Side-chain changes in an antibody Fv against a GIY-YIG domain-containing protein

The target was a bacterial GIY-YIG domain-containing protein: MYYVYILQSEKDKSRYIGATADLQKRVKQHNGHGTKSTKLKTPYILLWYCTFVEKEKAYAFEKYLKSSSGYAFTKKRLI

The starting Fv, numbered sequentially along each chain, was: VH: EVQLVQSGAEVKKPGASVKVSCKASGYTFTKHVIHWVRQAPGQGLEWIGGIVPGIDFAFYRRKFQGRVTMTADTSTSTVYMELSSLRSEDTAVYYCARWDQFERYYHYWGQGTLVTVSS VL: DVQVTQSPSSLSASVGDRVTITCRSSWSVTTSYGYNMLSWYLHKPGKAPQLLIYEASNRASGVPDRFSGSGSGTDFTLTISSLQPEDFATYYCQQTRSAPFTFGQGTKVEIK

Here is the predicted structure of the unmutated complex.
Amino acid sequence: MYYVYILQSEKDKSRYIGATADLQKRVKQHNGHGTKSTKLKTPYILLWYCTFVEKEKAYAFEKYLKSSSGYAFTKKRLI
Amino acid sequence: EVQLVQSGAEVKKPGASVKVSCKASGYTFTKHVIHWVRQAPGQGLEWIGGIVPGIDFAFYRRKFQGRVTMTADTSTSTVYMELSSLRSEDTAVYYCARWDQFERYYHYWGQGTLVTVSS
Amino acid sequence: DVQVTQSPSSLSASVGDRVTITCRSSWSVTTSYGYNMLSWYLHKPGKAPQLLIYEASNRASGVPDRFSGSGSGTDFTLTISSLQPEDFATYYCQQTRSAPFTFGQGTKVEIK
Repeated sequence: MYYVYILQSEKDKSRYIGATADLQKRVKQHNGHGTKSTKLKTPYILLWYCTFVEKEKAYAFEKYLKSSSGYAFTKKRLI
Repeated sequence: EVQLVQSGAEVKKPGASVKVSCKASGYTFTKHVIHWVRQAPGQGLEWIGGIVPGIDFAFYRRKFQGRVTMTADTSTSTVYMELSSLRSEDTAVYYCARWDQFERYYHYWGQGTLVTVSS
Repeated sequence: DVQVTQSPSSLSASVGDRVTITCRSSWSVTTSYGYNMLSWYLHKPGKAPQLLIYEASNRASGVPDRFSGSGSGTDFTLTISSLQPEDFATYYCQQTRSAPFTFGQGTKVEIK
């Protein structure tokens, strides 16, 4: 099971789009085991997520959400 | 029909911990985020954080970071919220609620769990 | 963080009265596409909160039509057109545009 997700830093309100097979591990890296700058932006709050069975579809959707057309969709529907 | 049923009232001393359960039924447990909200006596509602069940991914409001832990057990369709280092200010009714991530509201709530912290 | 302030803090009213409660946020809770990320809840002692209005103006399923919501940006209102005995409660707005998802301090409506 693969996850595509949108997080928000509670500290600076910045938003992050990602994809992973292990959402808990990935967000744990953002919140505690990352760089000094990543650690300074904690905690991260989940705004939205969806799941895919197929890895390639999840990463293609993440790539779409990061594109200019995906950004417009995200602003309209997801954030 | 969607139901969230919480564990019973608790009385605790300062410095202790409390673990509140929230058992879900009537929907696919792993497809919905659960948030926790509390209300202290004479106070308003306060958002605490939430959990994605099935993967035990939890996120917490900054003021609770380090004192709250949320977990889930998919075999029993139950989420848990544990609050440690209890203070008298933590006396409240604690609610679990199912989050709608598109329209961003809570239509389904647990009945609430009173936690009393007293010397 | 987005602060949310309700007005008034409490009020007393008679059955049949029109009641208006306001909710103001420190930042706009309206998305760039016009979605108002603000909800209204009714809360009675000993019961779970009940969703009344979502996205500022949409009545939740099963909510009587005497409840209505309006507003955008930073200013929102909940109106009860004809107060009923069962409407004595505390009312909360909540913004969900930006974490943490903050509630107003509440408005207690007492029936005379």

All structures and outcomes here were computational predictions, and none was checked by experiment.

1. The first step combined heavy-chain D56N with light-chain P100E. D56 had made a backbone hydrogen bond to target Q24, and P100 had rested against target E10. Computationally, the binder carrying both changes bound far less favorably than the starting Fv, which remained the working design. The variant could not be placed reliably on the target. A glutamate beside target E10 may have been repelled, and removing proline may have loosened CDR-L3, but neither change was tested alone.

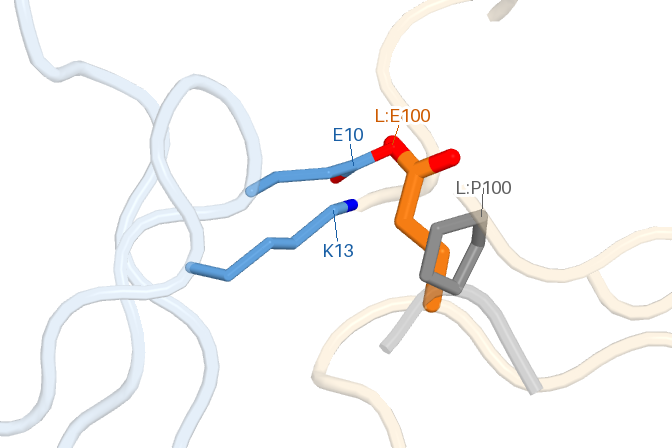
Light-chain P100E is overlaid on the earlier pose near target E10 and K13, with the old side chain gray, the new one orange and target residues blue. These views use one predicted model apiece and draw its polar contacts as dashes; only those that persist from model to model count as bonds in the text.

2. Heavy-chain F59I replaced a CDR-H2 ring that had packed against target I45 and L46. Predicted binding by the variant trailed that of the working design by a wide margin, and F59 stayed. No dependable binding arrangement emerged. Since isoleucine is also hydrophobic, this target strand probably needed the shape and reach of the phenyl ring as well as its nonpolar character.

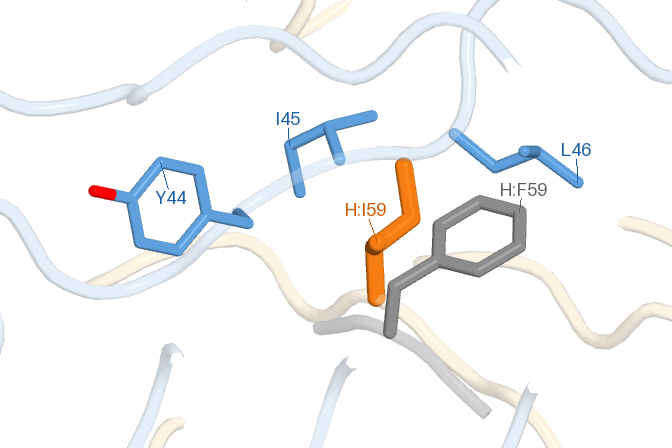
Heavy-chain F59I is overlaid on the earlier pose beside target Y44, I45 and L46.

3. Heavy-chain F57W was paired with light-chain A99Y. In CDR-H2, F57 had touched target L23, Q24, V27 and L46. In CDR-L3, A99 had touched target I45 and made backbone hydrogen bonds to Q8 and K13. The prediction flagged a possible large loss of affinity, and the pair was dropped. The variant's position on the target was uncertain. Both changes added bulk, so crowding at either site was plausible.

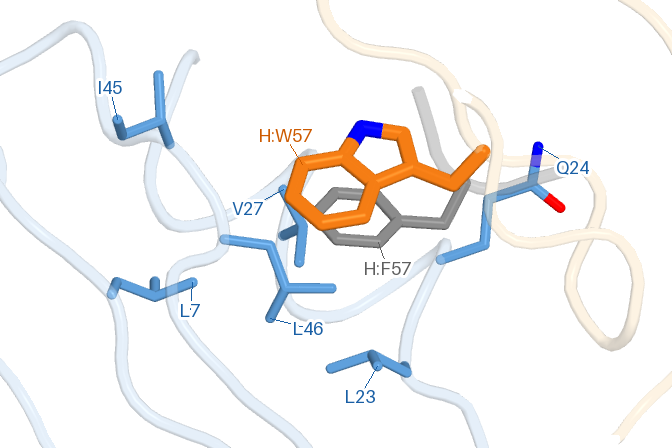
Heavy-chain F57W is shown among target L23, Q24, V27 and L46.

4. Light-chain Y35F removed the hydroxyl from a CDR-L1 tyrosine that had lain against target K76. Computationally, the binder carrying Y35F bound comparably to the working design, and the change was not kept. Phenylalanine still met target K76 and also reached R77, suggesting that the hydroxyl had contributed little.

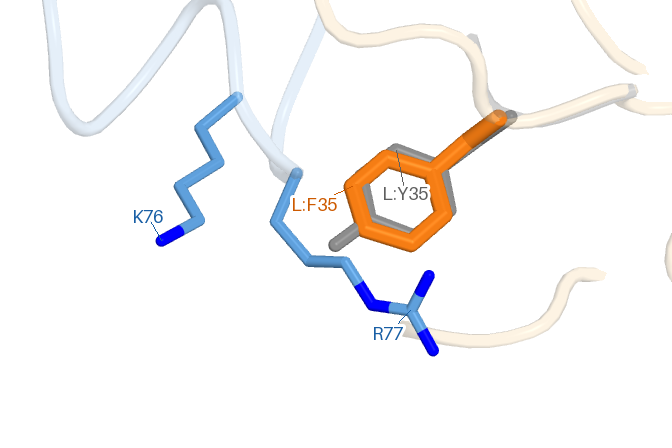
Light-chain Y35F is shown beside target K76 and R77.

5. Light-chain Y33T shortened a nearby CDR-L1 side chain that had contacted target K75 and K76. Modelled binding by this variant resembled that of the working design, which retained Y33. Threonine touched target K76 and hydrogen-bonded to its backbone, perhaps making up for the lost ring contact with K75.

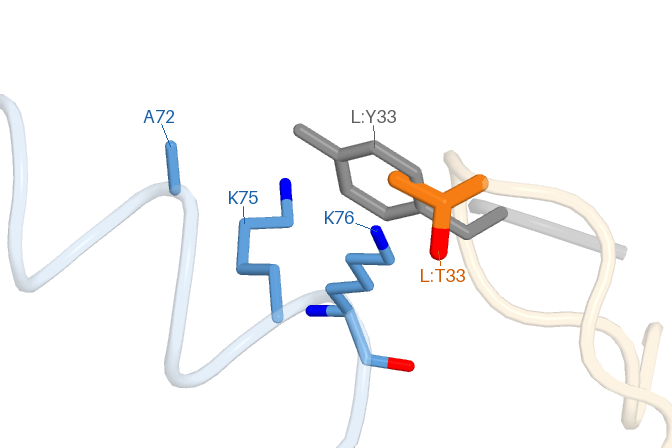
Light-chain Y33T appears with target A72, K75 and K76.

6. Heavy-chain F59V put a small branched residue where phenylalanine had covered target I45 and L46. The change was flagged for a large predicted loss of affinity and was set aside. As with isoleucine, no reliable complex was obtained. The two results suggested that side chains branched close to the backbone could not fill the ring's place.

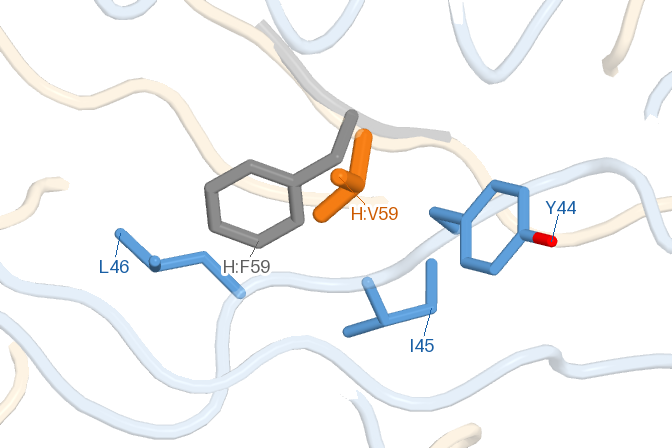
Heavy-chain F59V is overlaid on the earlier pose near target Y44, I45 and L46.

7. Light-chain S98Y replaced a CDR-L3 serine that had hydrogen-bonded to target Q8. Computationally, the binder carrying S98Y bound more favorably, and it became the working design. Tyrosine lay against target K13, while light-chain D1 lost its salt bridge to that lysine and light-chain R97 lost its backbone hydrogen bond to target R15. An aromatic ring can cover the hydrocarbon part of a lysine, and such packing may have outweighed the lost polar contacts.

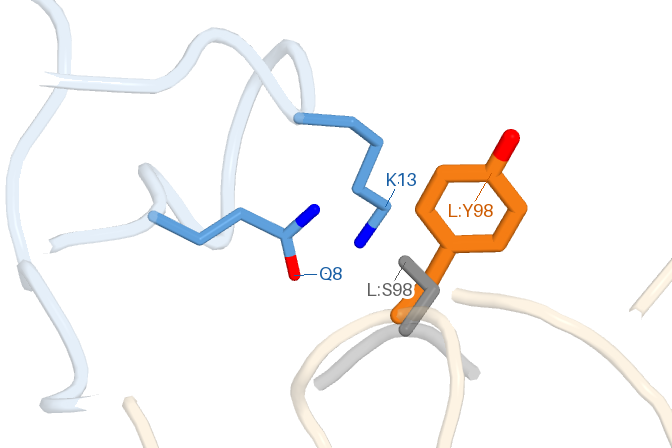
Light-chain S98Y is shown with target Q8 and K13.

8. Heavy-chain F57L was combined with light-chain Y35R. F57 had contacted target L23, Q24, V27 and L46, and Y35 had contacted target K76. Predicted binding by the variant surpassed that of the working design, and both changes were carried forward. Leucine kept the three helix contacts but not target L46, and heavy-chain I55 gained a backbone hydrogen bond to target Q24. The new arginine hydrogen-bonded to the backbone of target R77. Either a closer fit on the helix or the arginine's bond could have been responsible.

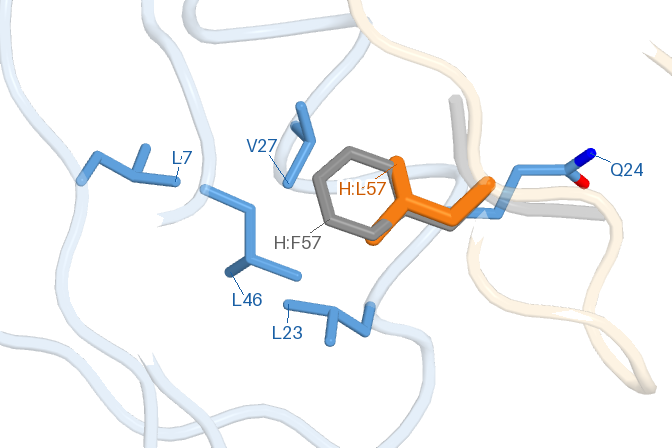
Heavy-chain F57L appears among target L23, Q24, V27 and L46.

9. Heavy-chain F59W came with light-chain S32D. F59 had packed against target I45 and L46, whereas S32 in CDR-L1 had only grazed target K75. The calculation flagged a possible loss of affinity, and neither change was kept. Tryptophan preserved both strand contacts and aspartate formed a salt bridge with target K75, so the contacts did not explain the decline.

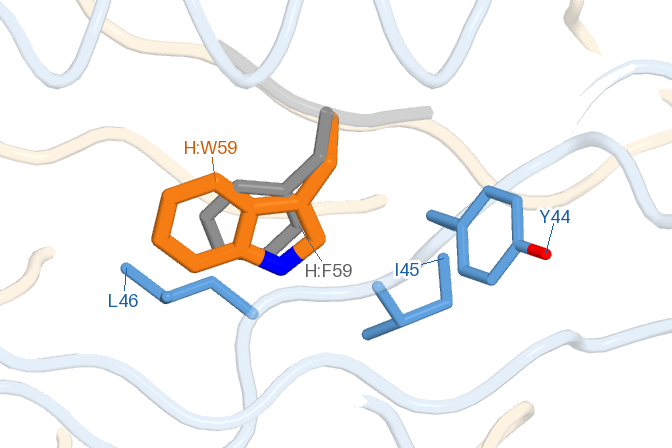
Heavy-chain F59W is shown against target Y44, I45 and L46.

10. Light-chain Y98N exchanged the ring lying on target K13 for a small amide. Computationally, the binder carrying Y98N bound about as well as the working design, and tyrosine stayed. Asparagine touched target K13 and hydrogen-bonded to Q8, as the original serine had done. That bond may have compensated for its smaller surface.

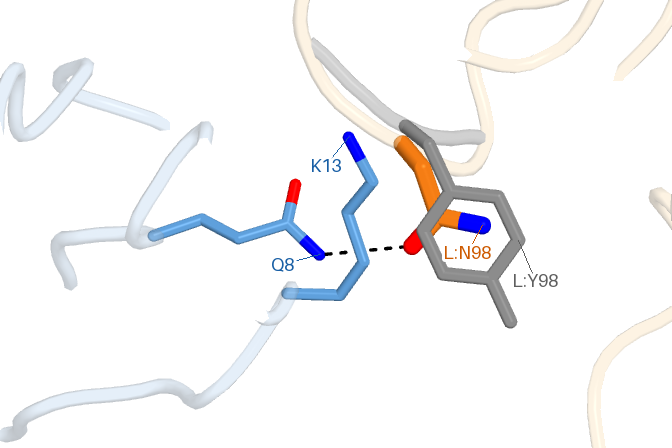
Light-chain Y98N appears beside target Q8 and K13.

11. Light-chain A99D and P100Y altered adjacent CDR-L3 residues. A99 had touched target I45 and made backbone hydrogen bonds to Q8 and K13, and P100 had touched target E10. Predicted binding fell far behind that of the working design, and both changes were discarded. Aspartate traded the backbone bond to target K13 for a salt bridge, and tyrosine contacted target E10 and I45. Elsewhere, heavy-chain R62 and R104 lost hydrogen bonds to target E10 and L78, respectively. Like charges also drew together, heavy-chain R62 with target K11 and light-chain R97 with target K75. The pair probably shifted the interface at a cost the salt bridge could not repay.

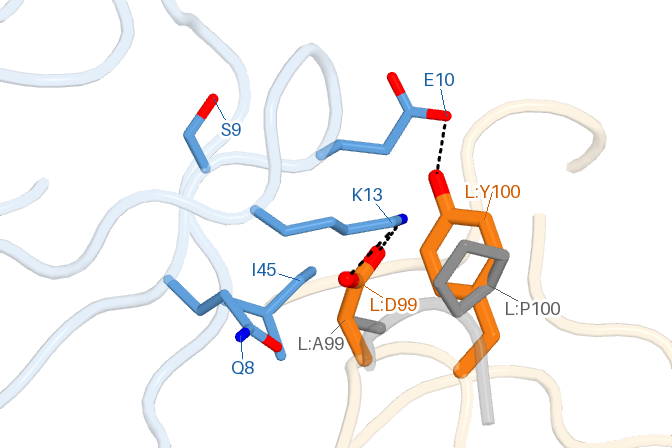
Light-chain A99D and P100Y are shown with target Q8, E10, K13 and I45.

12. Light-chain T31N changed a CDR-L1 residue that had made only glancing contact with target I79. The prediction flagged a possible gain in affinity, and the change joined the working design. Asparagine hydrogen-bonded to the backbone of target K75. Light-chain M37 now met target I79, light-chain Y98 met target Q8, and light-chain R97 regained its backbone bond to target R15, although light-chain A99 lost its bond to target K13. The amide's longer reach probably anchored the loop and helped its neighbors settle.

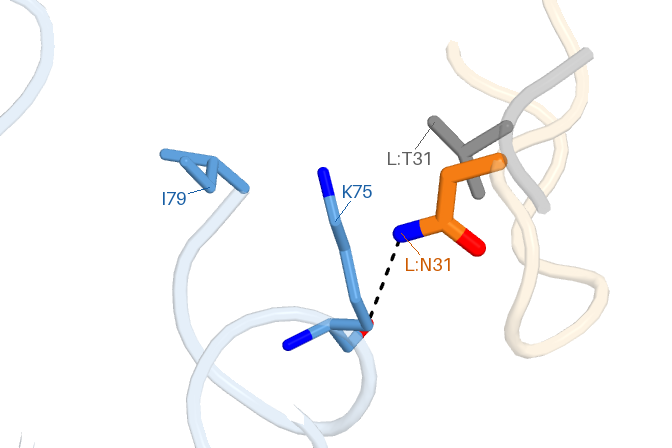
Light-chain T31N is shown near target K75 and I79.

13. Heavy-chain L57H placed a polar ring where leucine had rested on target L23, Q24 and V27. Computationally, the binder carrying L57H bound much less favorably than the working design, so leucine remained. Histidine touched target V27 and L46 but left L23 and Q24, and light-chain Y98 lost contact with target R15. This largely nonpolar patch probably offered histidine little in return for shedding its water.

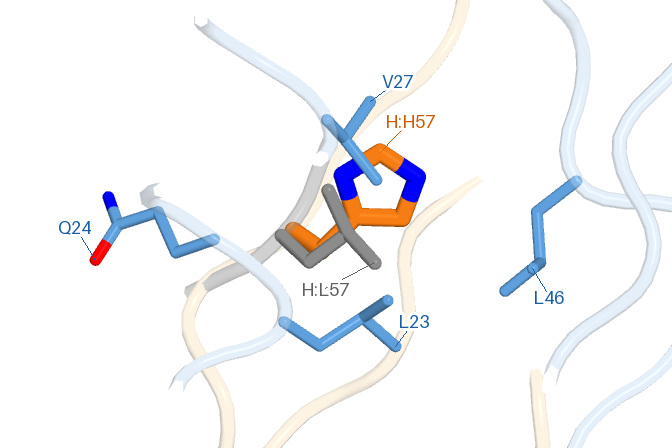
Heavy-chain L57H appears with target L23, Q24, V27 and L46.

14. Heavy-chain Q101V was paired with light-chain Y98S. In CDR-H3, Q101 had packed against target W48 and hydrogen-bonded to the backbone of Y49, while light-chain Y98 had spanned target Q8, K13 and R15. Modelled binding lagged far behind that of the working design, and the pair was rejected. Valine kept only the contact with target W48, and serine made only a hydrogen bond to target Q8. Heavy-chain R104 and light-chain D1 gained polar contacts with target L47 and K13, respectively, but light-chain R97 approached the like charge of target K75. Serine had already ranked below tyrosine, so the lost glutamine bond could not be given all the blame.

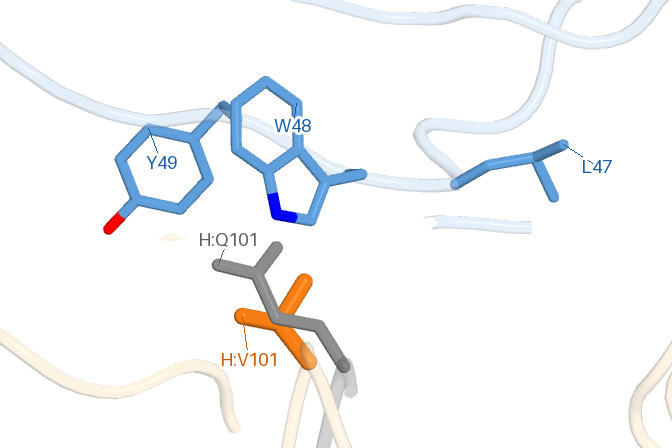
Heavy-chain Q101V is shown beside target L47, W48 and Y49.

15. Light-chain Y98N was tried again, now with T31N present and the tyrosine touching target Q8, K13 and R15. The prediction marked the change as possibly neutral for affinity, and it was not adopted. Asparagine again hydrogen-bonded to target Q8 and touched K13. That lysine also recovered its salt bridge with light-chain D1 and its backbone bond with light-chain A99, so polar contacts seemed to balance the lost packing.

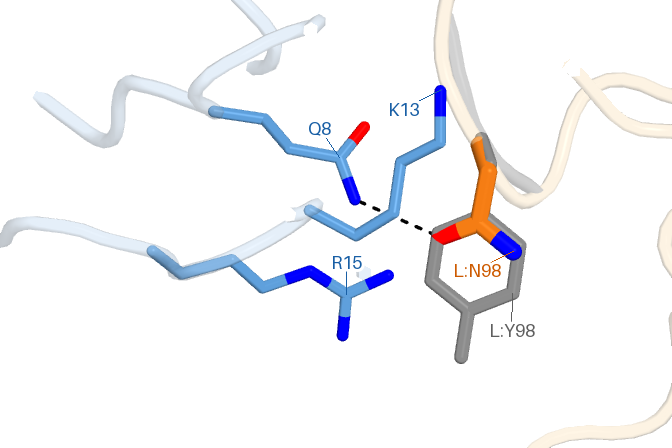
Light-chain Y98N is shown among target Q8, K13 and R15.

16. Light-chain Y98E put an acid in place of the same ring on target Q8, K13 and R15. Computationally, the binder carrying Y98E bound far less favorably, and the working design stood. Glutamate touched only target K13 and formed no salt bridge, while light-chain D1 and A99 regained their bonds to that lysine. The contacts alone did not explain so large a loss, but since neutral asparagine was tolerated, a poorly paired charge was a plausible cause.

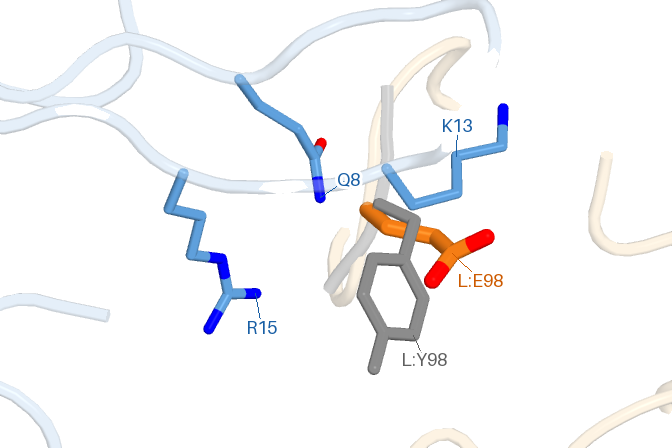
Light-chain Y98E appears with target Q8, K13 and R15.

17. Light-chain Y33E and A99L were made together. Y33 had lain against target K75 and K76, and A99 had touched target I45 and made a backbone hydrogen bond to Q8. Predicted binding by the variant trailed that of the working design, and neither change was kept. Glutamate touched both lysines without forming a salt bridge. Leucine added contact with target L47 and a backbone bond to K13. However, light-chain Y98 lost target Q8 and R15, and light-chain R97 came near the like charge of target K75. The larger residue may have displaced CDR-L3, although its effect was not isolated.

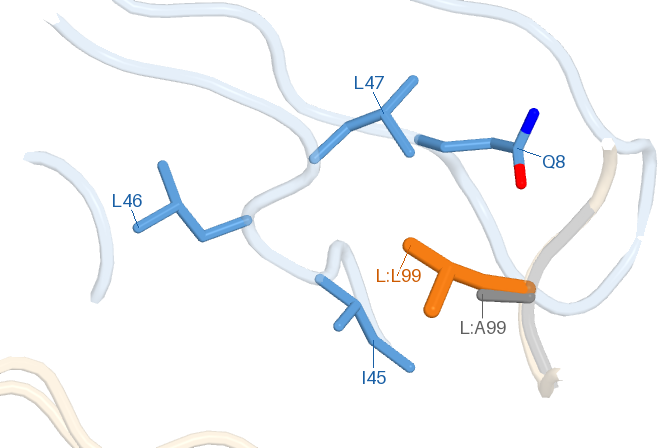
Light-chain A99L is shown near target Q8, I45, L46 and L47.

The best design of the series carried heavy-chain F57L and light-chain T31N, Y35R and S98Y, and was predicted to bind far better than the starting Fv. Its sequence was: VH: EVQLVQSGAEVKKPGASVKVSCKASGYTFTKHVIHWVRQAPGQGLEWIGGIVPGIDLAFYRRKFQGRVTMTADTSTSTVYMELSSLRSEDTAVYYCARWDQFERYYHYWGQGTLVTVSS VL: DVQVTQSPSSLSASVGDRVTITCRSSWSVTNSYGRNMLSWYLHKPGKAPQLLIYEASNRASGVPDRFSGSGSGTDFTLTISSLQPEDFATYYCQQTRYAPFTFGQGTKVEIK

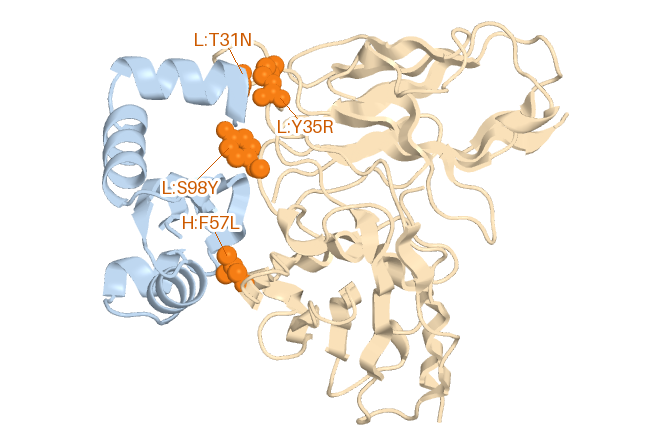
The whole final complex is shown with the target pale blue, the binder pale orange and the side chains that differ from the start as orange spheres.

On the heavy chain, the predictions favored nonpolar side chains of the appropriate shape. Position 59 did best with phenylalanine against target I45 and L46, and position 57 accommodated leucine or phenylalanine against target L23, Q24 and V27. In the confidently modelled final complex, heavy-chain W47, V52, I55 and F102 extended this packing, although they were never varied. Heavy-chain Q101 added a hydrogen bond to the backbone of target Y49.

On the light chain, the predictions favored asparagine at position 31, within hydrogen-bonding reach of the backbone of target K75, and tyrosine or asparagine at position 98, beside target Q8 and K13. Positions 33 and 35 were more permissive, accepting threonine and phenylalanine, respectively. Light-chain R35, which ended up against target K76, was favored only as part of a pair. Light-chain A99 and P100 were best left compact, though every replacement there came with a second change.

The predictions argued against isoleucine or valine at heavy-chain 59, histidine at heavy-chain 57 and glutamate at light-chain 98. Although the target presented several lysines, every variant that introduced an acidic residue ranked lower, in most cases alongside another change. Close packing and hydrogen bonds to the target's backbone were better guides to predicted affinity than opposite charge alone.